The binder covers a largely helical surface of adenine DNA glycosylase from Actinomycetes, where a patch of leucines is bordered by charged side chains and proline-containing loops. It is a 67-residue minibinder. All structures and binding effects described here are inferred by computation, not observed in experiments.

Target sequence: MLQQTPVSRVLPAYEAWLHRWPTPAALAADSRGEAVRMWGRLGYPRRALRLHESAVAIVEQHGGQVPPDVTDLLALPGIGAYTARAVAAFGFGQRQAVVDTNVRRVAGRLVAGEGRLTPSAAGDLALVEPLLPEEPATAARLSVALMELGALVCTARSPLCPACPVAARCAWRRAGYPAPDVPPEPAQTYAGTDRQVRGLLLGVVRAADRPVPAAALDAVWSDDAQRIRALEALVTDGLIHPLQNGTYALPF

Starting binder sequence: MPIDWVPLAAWGFRQQYRRAKARGESLDKLRRDFARFFRDMADTDPSARAYLDRILRDPDFLEREFG

Backbone model:
């Protein structure tokens, strides 16, 4: 019933990933470069490196089995409170407060009367855990319903409050929809940023089936200082590996 | 108790029912799962009792209510 979780909603890439690596041991045995390649254009490619690192830790420290305990999950590389609790709740049937940005918004409006809340691990837990029923499977199902409510009805902008199934109990509605005190996240343009240049460089290396000469990377972007800086950042982050012959490849 | 779970759960079940129908998945399993959910709440919430009774007694209720 709860096989779908918010953390894995990029379905075509997710299915390809699981086909290639059905277990942590399978991923751990493959290279970091293959994890980056299969991540594709999902954004934030360092997450592919962290996921590979977590698979290695699961093999080395947990016998190749994802640990069920939230403390052990939090000890895995790149696993934060949301992911650890989501795995425990949806993967292991535990009663856990699973708070993404949608659930935080819904619970803040519904319970606290606040249009937007600042993310806080302790605050998220304190707000949401008392809302959950005692039975773990029921709590997990309602957590999914809260996530979907925030995605489909109780949206950040222009919420569809007339369609909200819990409007009668909403503290934010009762208060007259007060304006939030917390500023929204700044919009970022993608074009012309260092992030765009890093994406173009990584794309060339990711698409190649052999090491890429420096000249092919030089053609990616006309601003030499920005391009060199972006390439250096990719090398420092471990996403591209320079070879002694002056070519570039994905990491092993 | 800060929110009314029955309206939220019914709304959430509508989303699950529609997805399962679009995928050709078993709707009988969903009927059993939804009945179990409302049974857990039926002693304390009359609307949960009403959903449970309709799910158990009316084979077309899920399509009519959630379809």

From the binder's first helix, Trp5, Leu8 and Trp11 rest on the leucine patch, while Gln16 and Arg19 reach the target's Arg141 and Glu148, respectively. The second helix lies by the target's Glu135, Thr138 and Arg141. Each mutant is made from, and compared with, the best design so far, called the incumbent.

Is it correct to say that the mutant with P7S, R23K, F34P and R36M outperforms the incumbent? No, predicted binding is on par, and the starting design stays. In the first helix, Pro7 rests against the target's Pro165, whereas serine only grazes Pro165 and Val166. Position 34 gives up a faint contact with the target's Arg141, positions 23 and 36 make no lasting contact, and the binder's Met41 picks up the target's Thr138.

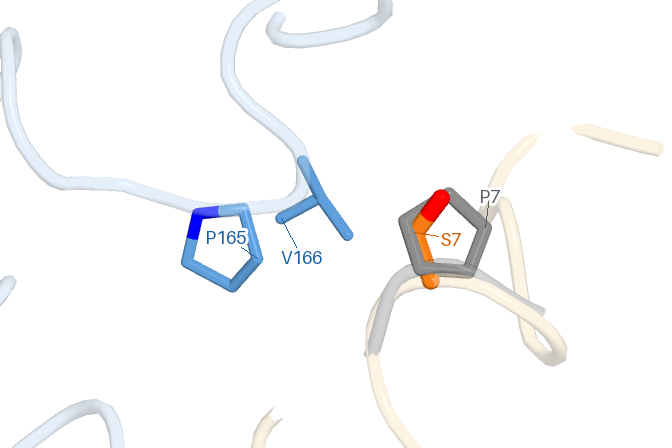
P7S beside the target's Pro165 and Val166, with the old side chain in gray, the new one in orange and target residues in blue. These views use one predicted model apiece and draw its polar contacts as dashes; only those that persist from model to model count as bonds in the text.

Do P7I, W11Y, F13A and R36H together damage binding? They do; predicted binding suffers. The mutant cannot be placed reliably, so only the old contacts offer clues. Trp11 spans the target's Glu148, Leu149, Leu152, Val153 and Pro165, and Phe13 lies against its Arg141. A more polar ring at 11 or the missing ring at 13 could be costly, but neither is tested alone.

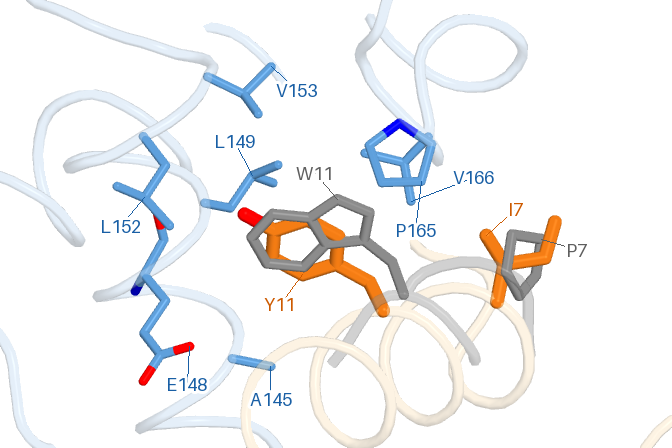
W11Y and P7I with the target's Glu148, Leu149, Leu152, Val153 and Pro165.

Hypothetically, would P2E, R23T, D33I and D40L make this binder worse or better? Worse, by prediction, and no dependable bound structure emerges. In the second helix, D40L removes a negative charge near the target's Glu135, which looks helpful, but D33I removes one beside the positive Arg141. That loss may matter more, though the four effects cannot be separated.

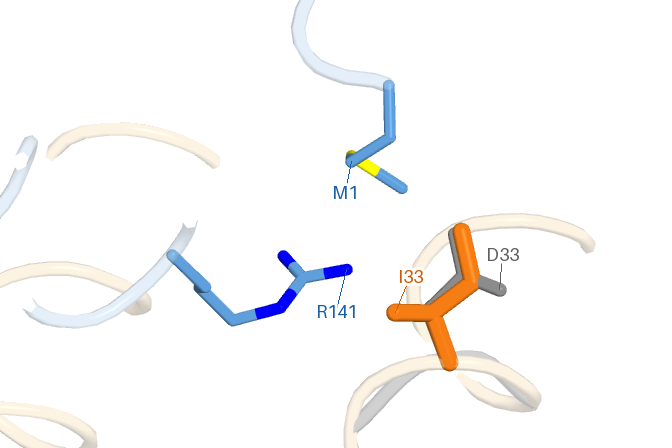
D33I, with the mutant laid onto the incumbent's pose, near the target's Met1 and Arg141.

Would W11F, Q16N, D33R and R57A be considered an affinity-maturing set? No, predicted affinity stays flat, and none is kept. Phe11 holds the same partners as tryptophan, but the shorter Asn16 loses the hydrogen bond to the target's Arg141, and Arg33 also leaves that residue. Position 57 remains out of contact. Elsewhere, the binder's Asp4 gains a salt bridge to the target's Arg169 while some leucine packing is lost, so gains and losses may cancel.

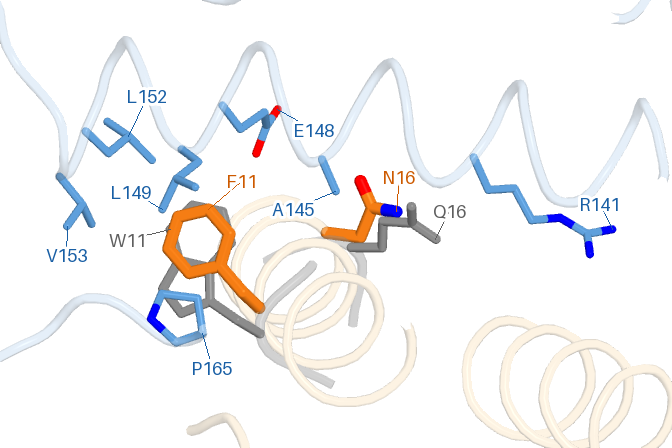
W11F and Q16N with target residues including Arg141, Glu148, Leu149 and Leu152.

Does the M1I and F37L mutant outperform the incumbent? No, its computed performance is about the same. Phe37 in the second helix covers the target's Thr138 and Leu142, while the smaller leucine reaches only Thr138. Position 1 stays marginal. The binder's Phe13 slips off the target's Arg141, but its Arg36 pairs with the target's Glu135, perhaps compensating.

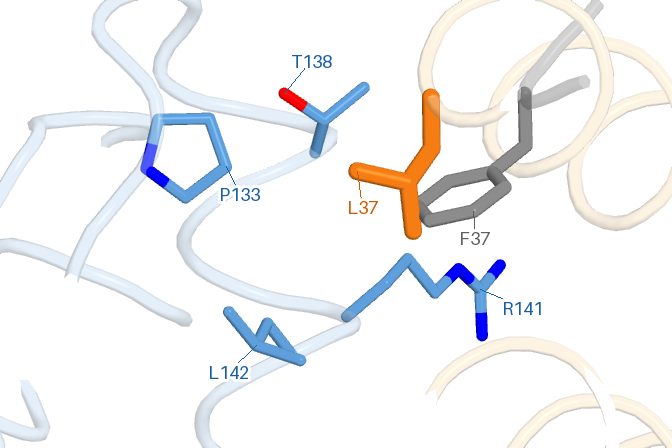
F37L among the target's Pro133, Thr138, Arg141 and Leu142.

Does P7V with F37H damage binding? It doesn't; modelled binding is stable, and the incumbent stands. Val7 meets the target's Pro165 as proline does. His37 keeps the target's Thr138 and Leu142 and adds Arg141, suggesting that another flat ring can serve here, although the binder's Leu8 and Trp11 each lose a little packing.

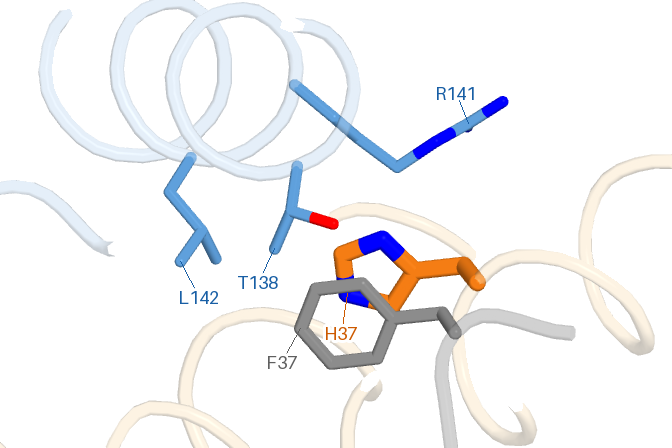
F37H against the target's Thr138, Arg141 and Leu142.

Would P7L alone make the binder worse or better? Neither, according to the prediction, so Pro7 stays. Leucine merely brushes the target's Pro165 and Val166, while the binder's first two residues gain contacts with Arg169 and Val111 on the target. With serine and valine also appearing in neutral mutants, position 7 seems tolerant.

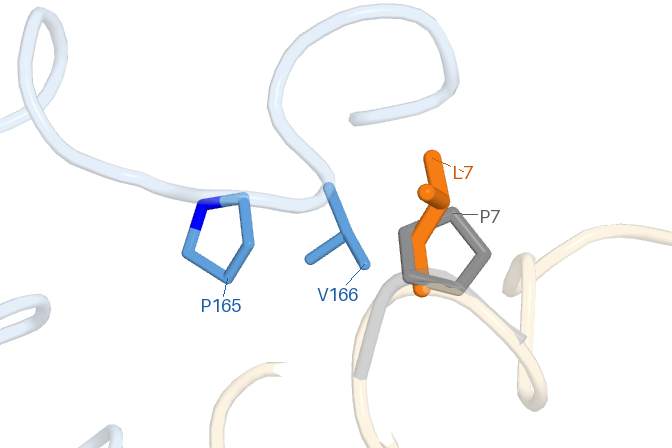
P7L next to the target's Pro165 and Val166.

Would W11F by itself count as an affinity-maturing change? Yes, predicted affinity rises, and this mutant becomes the incumbent. Phenylalanine retains the target's Glu148, Leu149, Leu152, Val153 and Pro165. Meanwhile, the binder's Met1 and Asp4 engage the target's Arg169, and Pro2 settles on its Pro130. The smaller, wholly nonpolar ring may let the helix seat better, a benefit apparently masked by the accompanying substitutions in the earlier W11F mutant.

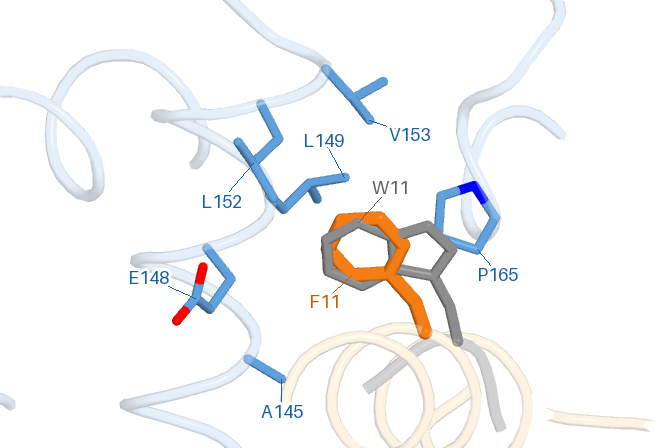
W11F amid the target's Ala145, Glu148, Leu149, Leu152, Val153 and Pro165.

Is it correct that adding P2S, A9L, D33E and M41D improves on this incumbent? No, the mutant is predicted to underperform. Leu9 gains packing against the target's Thr138 and Leu142, and Glu33 forms a salt bridge with its Arg141. However, Ser2 trades packing on the target's Pro130 and Leu131 for a backbone hydrogen bond to Arg169, and Asp41 lets go of Thr138. The binder's Met1 and Asp4 also lose their bonds to Arg169, and Trp5 its hydrogen bond to the Leu131 backbone. These losses plausibly outweigh the gains.

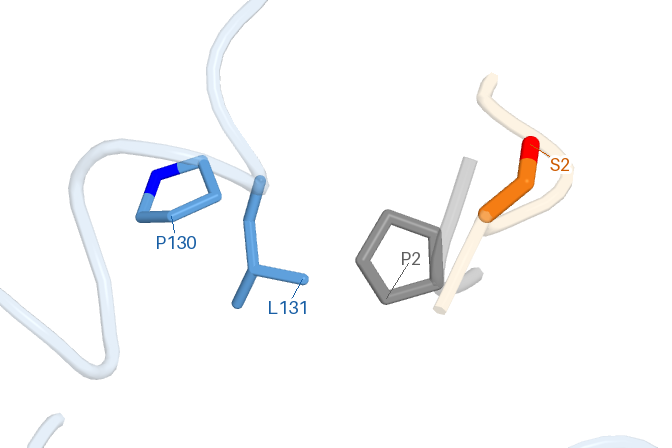
P2S beside the target's Pro130 and Leu131.

Do M1R, F13W, Q15I and R23M harm binding? They do; computed binding weakens. All four positions keep their partners, including the target's Arg141 for Trp13 and its Glu148 and Leu152 for Ile15. The binder's Leu8 loses touch with the target's Leu149, but otherwise the contacts do little to explain the decline.

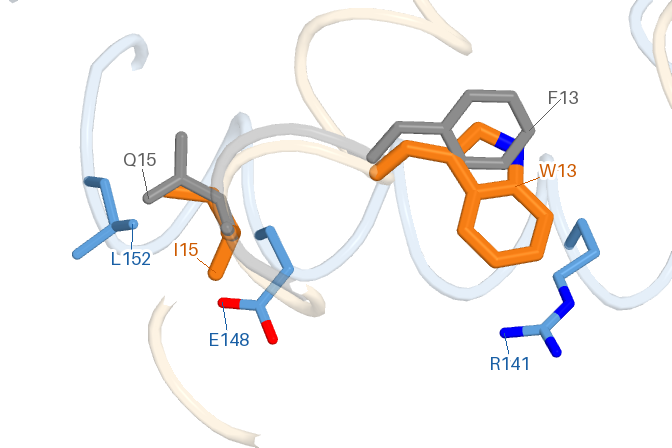
Q15I and F13W with the target's Arg141, Glu148 and Leu152.

Hypothetically, would F11S with R23F leave the binder worse or better? Far worse, the prediction says, with no reliable bound arrangement. Serine is small and polar, and probably cannot cover the nonpolar surface around the target's Leu149, Leu152 and Val153 as Phe11 does. Arg23 only skims the target's Leu11, making its replacement the less likely cause.

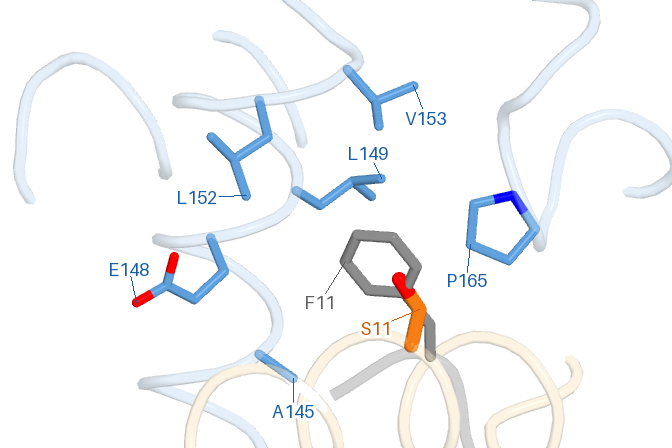
F11S facing target residues including Leu149, Leu152, Val153 and Pro165.

Would P2E, F11V, R23Y and F34W mature affinity? No, they sharply erode predicted affinity, and the binder's placement is uncertain. Valine is nonpolar but short, and less suited to a helix, so hydrophobicity alone may not suffice at position 11. Replacing Pro2, which sits on the target's Pro130 and Leu131, or enlarging Phe34 could also contribute.

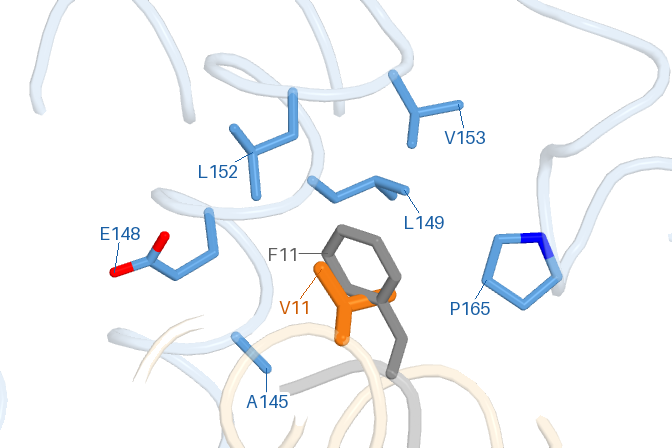
F11V with the target's Glu148, Leu149, Leu152, Val153 and Pro165.

Is it fair to say that the M1Q, A9G, D40H and M41F mutant outperforms the incumbent? Yes, it is predicted to bind better, and all four substitutions carry forward. Asp40 puts a negative charge near the target's Glu135, whereas His40 nestles against both Glu135 and Thr138. Phe41 keeps methionine's contact with Thr138, and positions 1 and 9 retain theirs, though the binder's Pro2 leaves the target's Pro130. Relief of repulsion is a reasonable explanation, but no mutant isolates it.

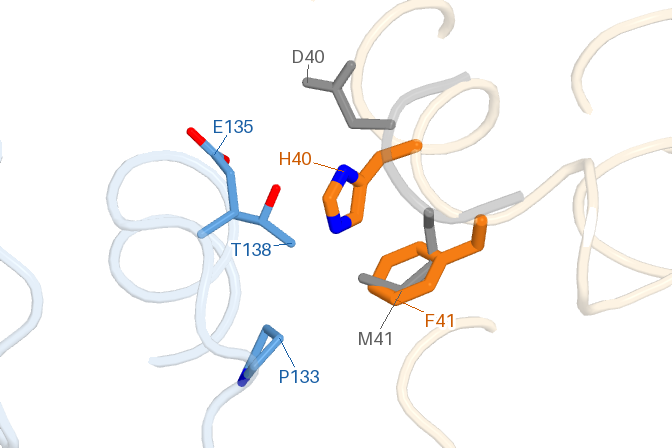
D40H and M41F near the target's Pro133, Glu135 and Thr138.

Do I3A, L8V, Q16R and D33Q damage binding? They do; predicted binding suffers greatly, and no trustworthy complex results. In the incumbent, Ile3 touches the target's Leu131, and Leu8 sits among its Leu142, Ala145, Leu146 and Leu149. Both side chains shrink. Near the target's Arg141, Q16R replaces a hydrogen-bond partner with a like charge, and D33Q removes the acid of a salt bridge. Packing and charge may both be at fault.

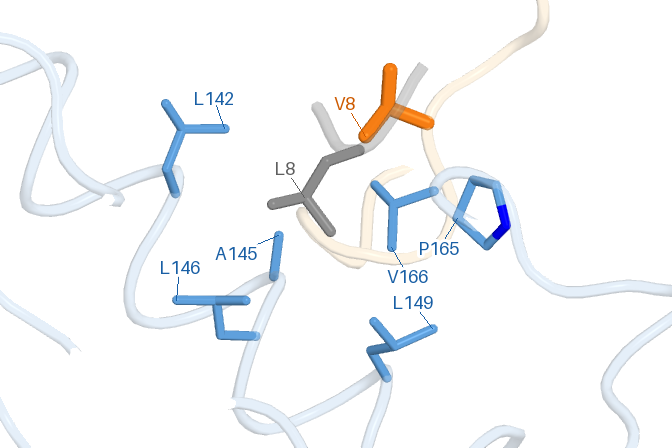
L8V, with the mutant laid onto the incumbent's pose, by the target's Leu142, Ala145, Leu146 and Leu149.

Would A10L with Q16D make the binder worse or better? Better, as computed, and the pair joins the incumbent. Asp16 turns glutamine's hydrogen bond with the target's Arg141 into a salt bridge, which seems worth the cost of lying near the negative Glu148. Leu10, like alanine, has no steady partner on the target, although it could help within the binder.

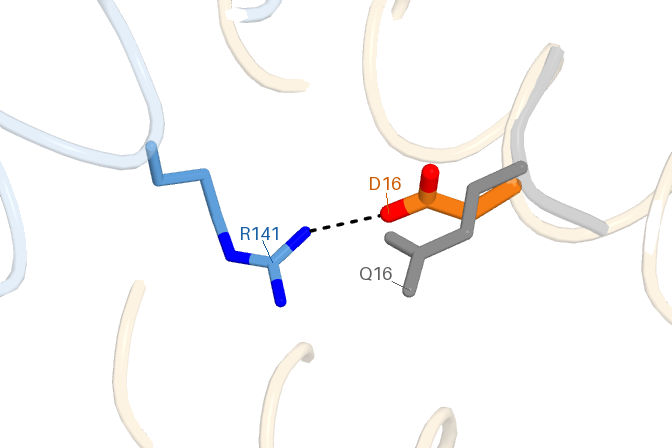
Q16D beside the target's Arg141.

Would F13K be considered an affinity-maturing change? No, predicted affinity falls steeply, and Phe13 stays. Its ring lies against the target's Arg141, a suitable pairing of an aromatic group with a cation. Lysine puts a positive charge there instead. The binder's Asp16 loses its salt bridge, and its Arg36 also ends up near Arg141, so this single substitution appears to upset the whole cluster.

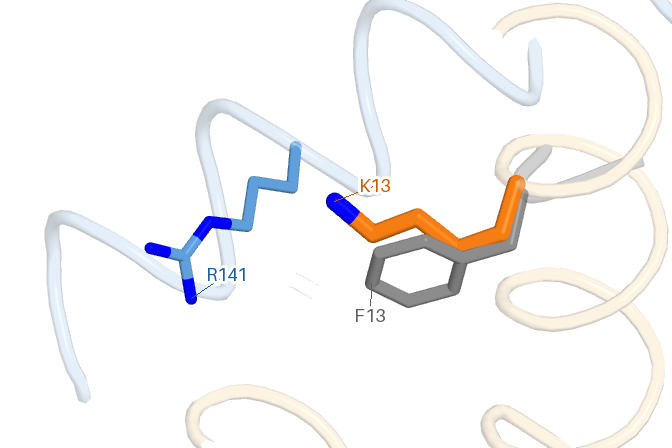
F13K next to the target's Arg141.

The best design overall carries M1Q, A9G, A10L, W11F, Q16D, D40H and M41F. It is predicted to bind far better than the start, with a confidently modelled interface.

Final binder sequence: QPIDWVPLGLFGFRQDYRRAKARGESLDKLRRDFARFFRHFADTDPSARAYLDRILRDPDFLEREFG

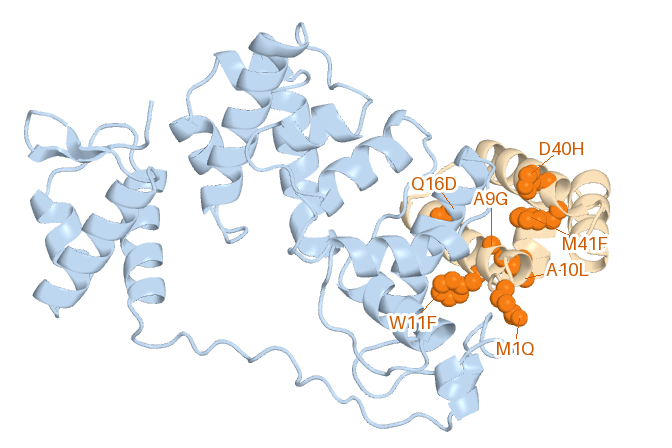
The whole final complex, with the target in pale blue, the binder in pale orange and side chains that differ from the start as orange spheres.

Against this target, the predictions favor a nonpolar face along the binder's first helix and the loop before it. Ile3 and Trp5 cover the region around the target's Leu131, and Leu8 meets its Leu142, Ala145 and Leu146. At position 11, phenylalanine is preferred over tryptophan for the surface around the target's Leu149 and Leu152. Position 7 accepts several side chains.

They also favor surrounding the target's Arg141 with an aromatic ring at binder position 13 and aspartates at 16 and 33, while Asp4 and Arg19 pair with the target's Arg169 and Glu148. In the second helix, rings at 37, 40 and 41 cover the target's Thr138, though leucine also serves at 37 and the evidence comes from combined substitutions. The clearest thing to avoid is a positive charge beside Arg141. Small side chains at 11, trimming of positions 3 and 8, and acids at 40 or 41 also accompany weaker predicted binding.